Q: The target is mobilization protein MbpA from Wenyingzhuangia, or possibly one domain of it: MKNYRIEIRVSLYERKLIKKNAELCGLSVSEFCRRSVNNQKIIERFTDEQIELYKSLLQYHHHFQRIGNMFSKNNPSLSLEVRELANQFKEHLKGFN

The starting minibinder is: EPPRFSFAELLRRSGEFSEEAIRRLARKVTRALNSLGNVTEPQTVTVTVPLPFRDGTVLVLTITITRKPGGLLIRSRERRVRRRQ

Predicted starting complex, target first:
């Protein structure tokens, strides 16, 4: 049941791309847009809580990186151990993608 | 409120800590991160490490790592204690 209209403003490039993609799929522009919207997950903006999590991970990545760097000449094995910990904090940052 | 003793203080005074204390800190935090990597439910791990300075002051560093939806929340606090017999 398609009794309602939605209008969007698009750039010239966007219009050409939407028309081309609909044609490649064998769909009307309207049907292509409906299917694309219904199949696409909308990524929420980062909440204040998510920003806090990101900042804390980044902060501690930098903290341990700096500590590890301080031992790079005097105790390379300790330096590596601490920098590997710093990398673990950085790996958790990849979850924000 | 600015912290009285923080990682900034640790970095400024890095030559006053033993390498053994730093290694203990790194290993405890690594174990905490690894234990939280094995869980899917909200959970908190707390790491406490005494870091003695050469002047007899001990920084008791506490790091709290909490599994949250979407990541880890990391907080630290410190308490300064003077060693006396």
């Amino acid at each position: 049941m398609k009794n309602y209209r939605i209008e969007i403003r698009v750039s010239l490039y966007e219009r050409k791309l939407i028309k081309k993609n609909a044609e490649l799929c064998g769909l009307s522009v309207s049907e292509f847009c409906r299917r694309s919207v219904n199949n696409q997950k909308i990524i929420e903006r980062f909440t204040d809580e998510q920003i806090e999590l990101y900042k804390s991970l980044l902060q501690y990545h930098h903290h341990f990186q700096r500590i590890g760097n301080m031992f790079s000449k005097n105790n390379p094995s300790l330096s590596l151990e601490v920098r590997e910990l710093a990398n673990q904090f950085k790996e958790h940052l990849k979850g924000f993608n | 409120e600015p912290p009285r003793f923080s990682f900034a203080e640790l970095l400024r005074r890095s030559g006053e800590f033993s390498e053994e204390a730093i290694r203990r800190l790194a290993r405890k935090v690594t174990r905490a991160l690894n234990s939280l990597g094995n869980v899917t439910e909200p959970q908190t791990v707390t790491v406490t490490v005494p870091l003695p300075f050469r002047d007899g002051t001990v920084l008791v560093l506490t790091i709290t790592i909490t599994r949250k939806p979407g990541g880890l929340l990391i907080r630290s606090r410190e308490r300064r204690v003077r060693r006396r017999q």

How does it sit?

A: All structures and binding effects here are computed, and none of these binders has been made or tested. The binder's first helix lies along target residues Tyr60 to Met70, its second covers a stretch including target Phe71, Leu78 and Phe89, and its third strand hydrogen-bonds to target Ser56 and Tyr60.

Q: What if the binder has alanine in place of Leu11, proline in place of Glu19 and valine in place of Ile74?

A: On the target, Leu11 touches Arg66, Ile67 and Met70, Glu19 hydrogen-bonds to Asn75, and Ile74 meets Leu57, Tyr60 and Phe89. This mutant ranks far lower than the start. It cannot be placed reliably, so contacts cannot explain why.

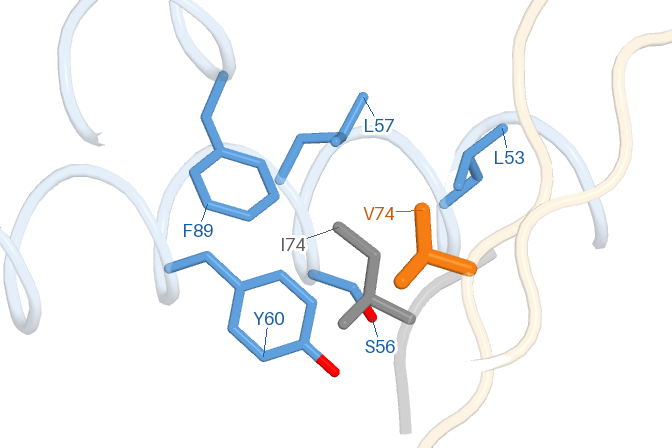
Valine in place of Ile74 near target Leu57, Tyr60 and Phe89, with the old side chain gray, the new orange and the target's residues blue. In every panel, a dashed line is a polar contact in that particular model; the description keeps to bonds found in a majority of the models.

Q: And serine in place of Phe7, phenylalanine in place of Ser14 and asparagine in place of Glu19?

A: Phe7 nestles among target Tyr60, His63, Phe64 and Ile67, while Ser14 touches Met70 and Glu19 meets Phe71, Asn75 and Leu78. Predicted binding is far weaker, with no dependable pose. Serine may leave Phe7's largely hydrophobic patch uncovered.

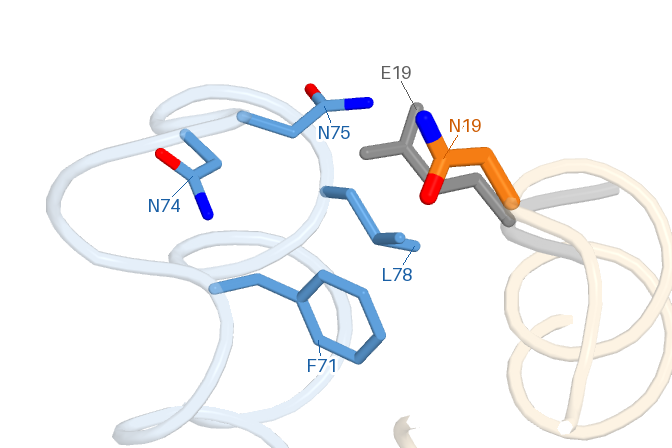
Asparagine in place of Glu19, overlaid on the earlier pose near target Phe71, Asn75 and Leu78.

Q: What about arginine in place of Glu41 and valine in place of Ile74?

A: Glu41, in a loop, has no lasting contact; Ile74, on the third strand, touches target Leu57, Tyr60 and Phe89. The pair ranks higher and becomes the baseline for further edits. Valine leaves Leu57 but keeps both aromatic contacts and the backbone hydrogen bond to target Ser56. Arg41 makes no steady contact, so a snugger valine is plausible, though neither edit is isolated.

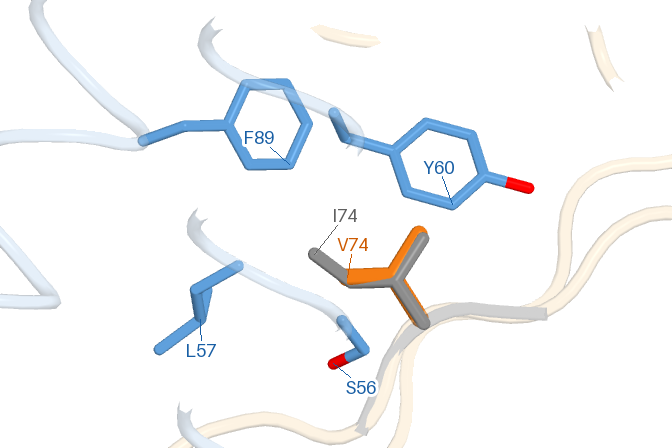
Valine in place of Ile74 beside target Ser56, Tyr60 and Phe89.

Q: Histidine in place of Phe7, methionine in place of Gly71 and glutamine in place of Leu72?

A: Phe7 covers the patch around target Phe64, Gly71 grazes target Leu53, and Leu72 rests on target His92. The mutant ranks far below the baseline, its placement uncertain. Making two hydrophobic contacts polar may be the cost.

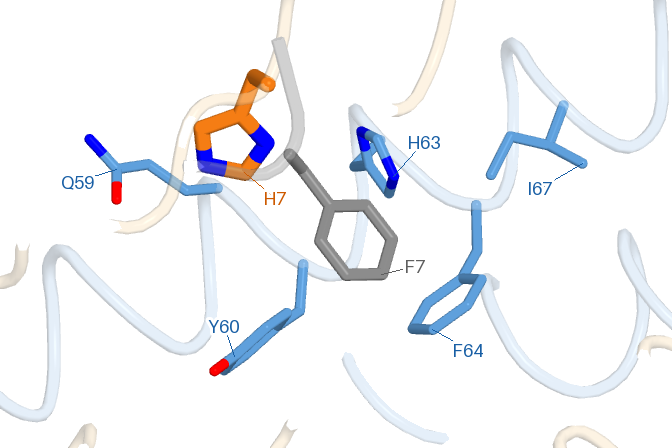
Histidine in place of Phe7 near target Tyr60, His63 and Phe64.

Q: How about arginine in place of Thr30, serine in place of Asn34 and phenylalanine in place of Val74?

A: Thr30 and Asn34 brush target Gln88, and Val74 sits against Tyr60 and Phe89. These edits are expected to hurt badly. Arg30 gains a salt bridge to target Glu84, but the third strand loses its backbone hydrogen bonds to Ser56 and Tyr60, perhaps pushed away by the bulky ring.

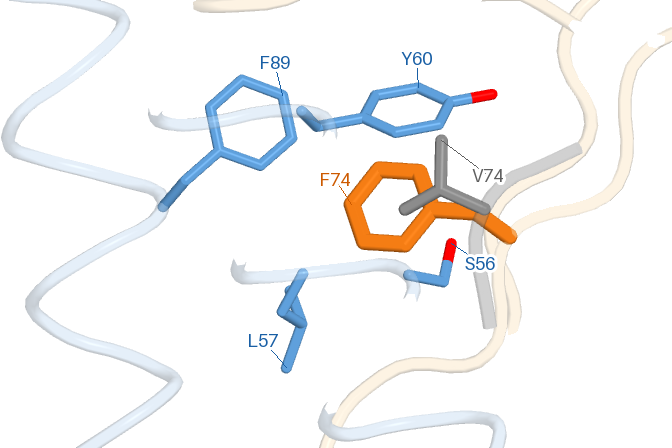
Phenylalanine in place of Val74 among target Ser56, Leu57, Tyr60 and Phe89.

Q: Methionine in place of Phe7, alanine in place of Leu11 and serine in place of Thr30?

A: Phe7 and Leu11 share target His63 and Ile67, while Thr30 skims Leu85 and Gln88. This mutant is predicted to bind more tightly and becomes the baseline. Met7 retains target Tyr60, His63 and Phe64, Ala11 adds Arg66, and Ser30 hydrogen-bonds to Gln88. Binder Arg12 also reaches Arg66, suggesting that slimmer side chains let the first helix settle closer.

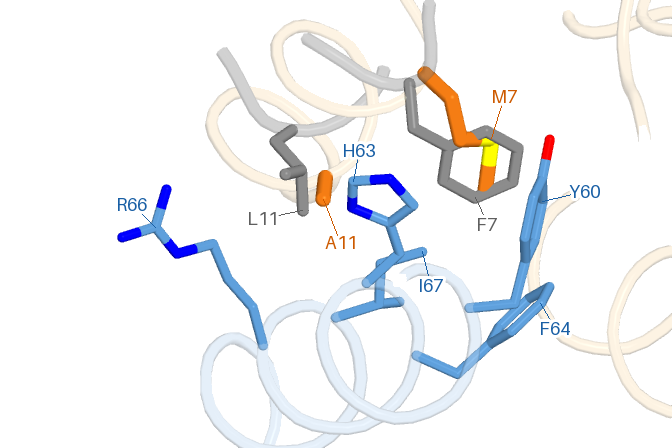
Methionine in place of Phe7 and alanine in place of Leu11, near target His63, Arg66 and Ile67.

Q: What of arginine in place of Ala26, lysine in place of Arg75 and arginine in place of Ser76?

A: On the target, Ala26 grazes Val82 and Leu85, Arg75 pairs with Glu52, and Ser76 hydrogen-bonds to Tyr60. The ranking falls steeply, and no trustworthy pose emerges. Arginine may be too large for either small residue's space.

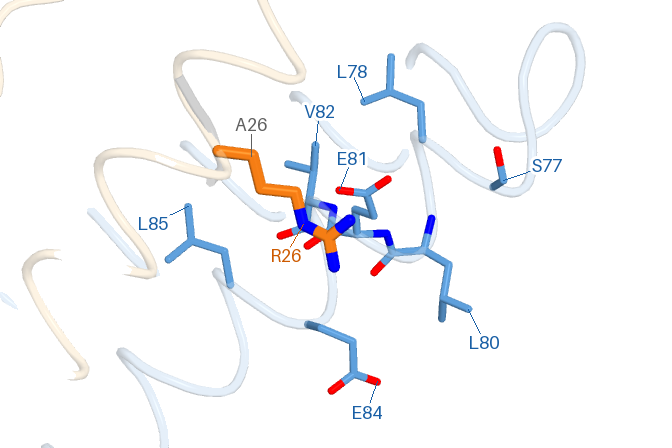
Arginine in place of Ala26, overlaid on the earlier pose near target Val82 and Leu85.

Q: Asparagine in place of Ile63 and leucine in place of Val74?

A: Ile63, on the second strand, just reaches target Phe64; Val74 contacts Tyr60 and Phe89. Much weaker binding is predicted. Leu74 adds packing against target Ser56 and Leu57, and Asn63 hydrogen-bonds to Tyr60, while binder Ser76 loses its side-chain bond there. Either edit might shift the third strand.

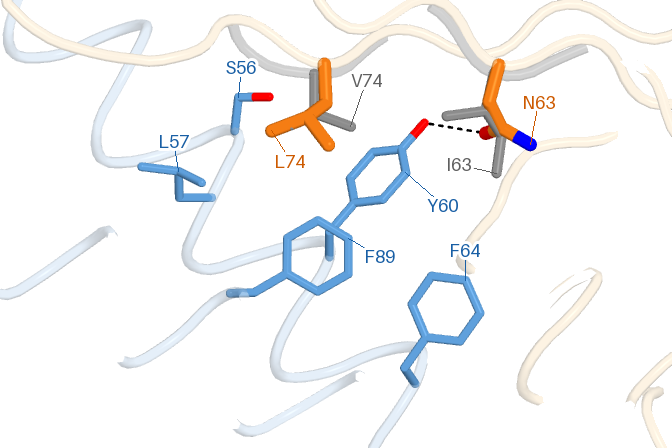
Leucine in place of Val74 and asparagine in place of Ile63, around target Tyr60 and Phe64.

Q: And glutamate in place of Ala11, threonine in place of Ser14 and leucine in place of Ile63?

A: Ala11 touches target His63, Arg66 and Ile67, Ser14 touches Ile67, and binder Ile63 brushes Phe64. This mutant ranks far lower. Glu11 forms a salt bridge with Arg66, and Thr14 moves to target Met70 and Phe71. Losses elsewhere, including binder Val29's contact with Phe64, may outweigh those gains.

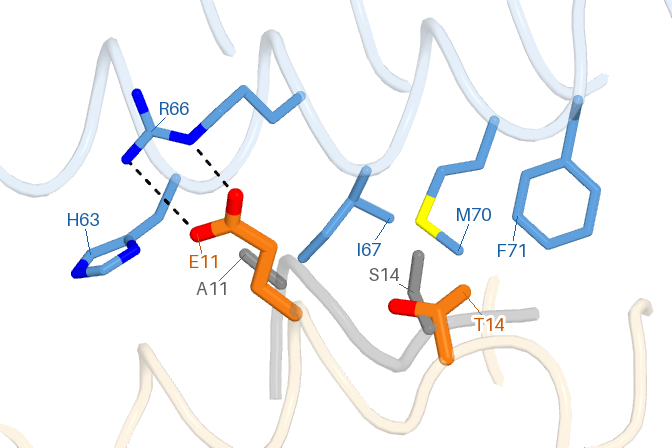
Glutamate in place of Ala11 and threonine in place of Ser14, near target Arg66, Met70 and Phe71.

Q: Tyrosine in place of Ala8 and leucine in place of Ala11?

A: Ala8 skims target His63, which Ala11 contacts along with Arg66 and Ile67. The pair is expected to hurt. Tyr8 rests on His63, but Leu11 keeps only Ile67, and binder Arg12 and Ser14 lose contacts, as though bulk holds the helix away.

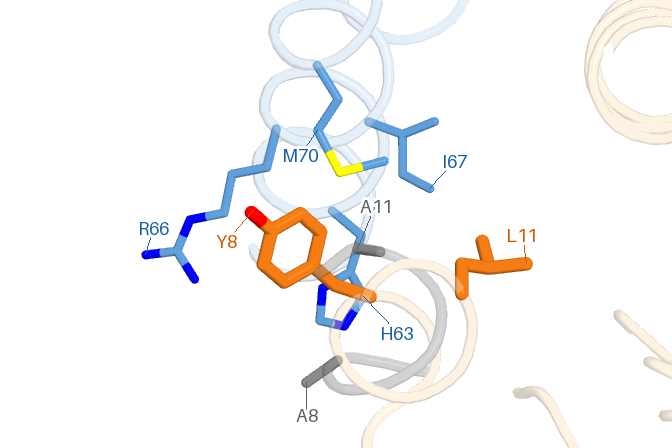
Leucine in place of Ala11 and tyrosine in place of Ala8 near target His63 and Ile67, with the old binder overlaid on the new pose.

Q: What about proline in place of Gly15, alanine in place of Ser35 and valine in place of Leu61?

A: Gly15 lightly touches target Met70 and Phe71; the others have no steady contact. The mutant ranks higher and takes over as the baseline. Pro15 lies against Met70 and binder Ser14 gains Phe71, though Met7 leaves target Phe64. Proline may add useful nonpolar surface, but the other edits could matter through the fold.

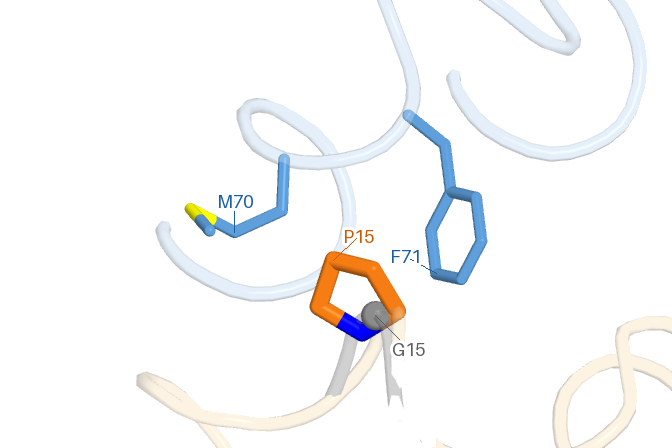
Proline in place of Gly15 beside target Met70 and Phe71.

Q: Threonine in place of Ser14, glutamine in place of Arg23 and arginine in place of Lys68?

A: On the target, Ser14 meets Ile67 and Phe71, Arg23 bonds to Ser77 and Glu81, and Lys68 lies on Leu53. This mutant is predicted to bind far more weakly. Its pose is unresolved, but neutral glutamine cannot keep the Glu81 salt bridge, a possible cause.

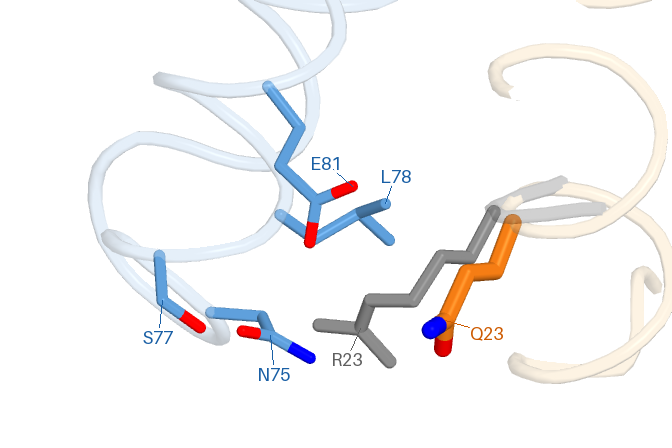
Glutamine in place of Arg23, overlaid on the earlier pose near target Ser77 and Glu81.

Q: How about methionine in place of Ala26, alanine in place of Pro69 and asparagine in place of Ser76?

A: Ala26 grazes target Val82 and Leu85, the loop's Pro69 has no regular partner, and Ser76 bonds to target Tyr60. The result ranks much lower. Asn76 preserves those bonds, while Met26 presses against target Glu81, Val82 and Leu85. Binder Glu19 and Arg23 lose contacts, suggesting crowding under the second helix.

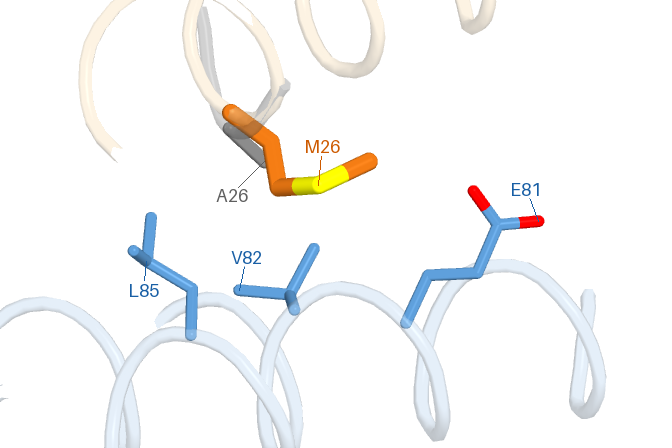
Methionine in place of Ala26 near target Glu81, Val82 and Leu85.

Q: Lysine in place of Ala11, threonine in place of Ile63 and isoleucine in place of Arg75?

A: Ala11 sits against target His63, Arg66 and Ile67; the other two brush Tyr60. A large loss of binding is expected, with no reliable placement. Lysine might crowd the site or repel Arg66.

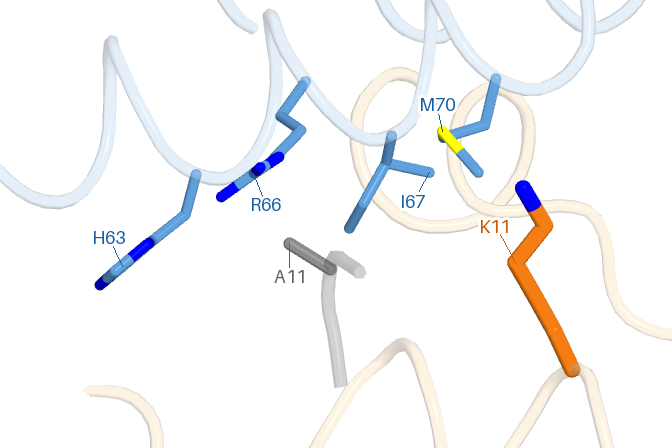
Lysine in place of Ala11, overlaid on the earlier pose near target His63 and Arg66.

Q: And proline in place of Ser14, proline in place of Glu19 and serine in place of Thr57?

A: Ser14 touches target Ile67 and Phe71, Glu19 hydrogen-bonds to Asn75, and Thr57 lacks a steady contact. The mutant ranks lower. Pro14 trades Ile67 for target Met70, while Pro19 only skims Phe71, Asn75 and Leu78. Losing glutamate's packing and hydrogen bond probably contributes.

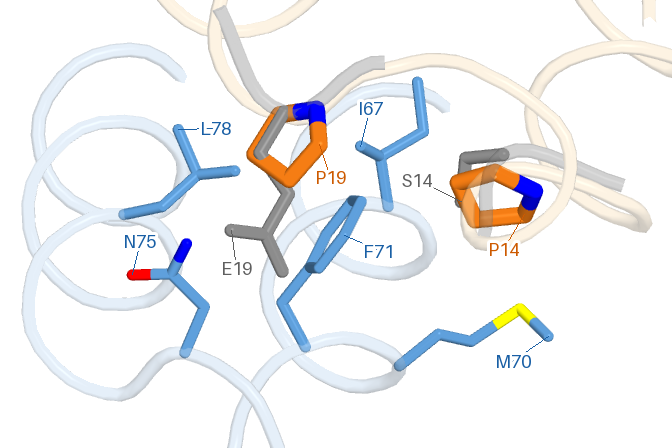
Proline in place of both Ser14 and Glu19, near target Met70, Phe71 and Asn75.

Q: Lysine in place of Ala26, glutamate in place of Leu33 and asparagine in place of Arg75?

A: On the target, Ala26 borders Val82 and Leu85, Leu33 covers Gln88 and Phe89, and Arg75 grazes Tyr60. Predicted binding drops sharply, and the pose is uncertain. Charges facing hydrophobic surface are a likely liability.

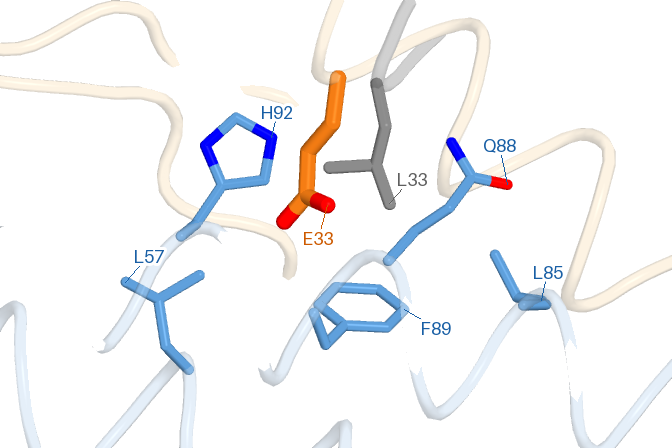
Glutamate in place of Leu33, overlaid on the earlier pose near target Gln88 and Phe89.

Q: Which design comes out best?

A: The baseline carrying Met7, Ala11, Pro15, Ser30, Ala35, Arg41, Val61 and Val74, which ranks far higher than the start and has a confidently predicted interface: EPPRFSMAELARRSPEFSEEAIRRLARKVSRALNALGNVTRPQTVTVTVPLPFRDGTVLVVTITITRKPGGLLVRSRERRVRRRQ

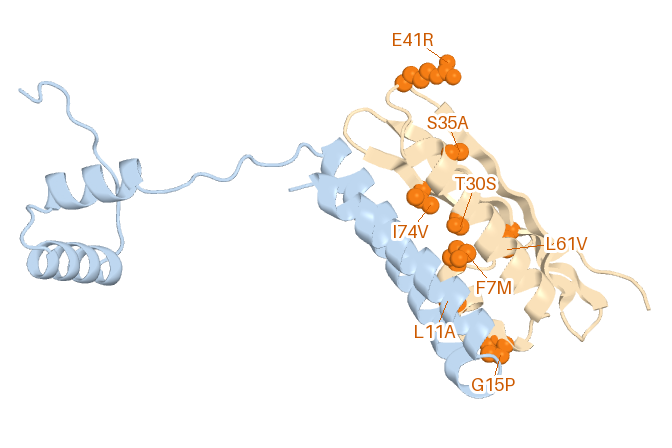
The final complex, target pale blue and binder pale orange, with side chains that differ from the start as orange spheres.

Q: What does this target want from a binder?

A: The predictions favor a close-fitting first helix, with nonpolar Met7, small Ala11 and Ser14, and Pro15 against target Met70. On the second helix they favor hydrophobic Ile22, Leu25, Val29 and Leu33 around a small Ala26, edged by polar links from Glu19 to target Asn75, Arg23 and Arg27 to target Glu81, and Ser30 and Asn34 to target Gln88. On the third strand, compact Val74 and Ser76 hold hydrogen bonds to target Ser56 and Tyr60.

Because the edits come in groups, single-position preferences are inferences. The predictions disfavor mutants with extra bulk at binder positions 11, 26 or 74, polar side chains at 7 or 33, or replacements for Glu19 or Arg23. They favor keeping the existing fit over gaining a salt bridge at its expense.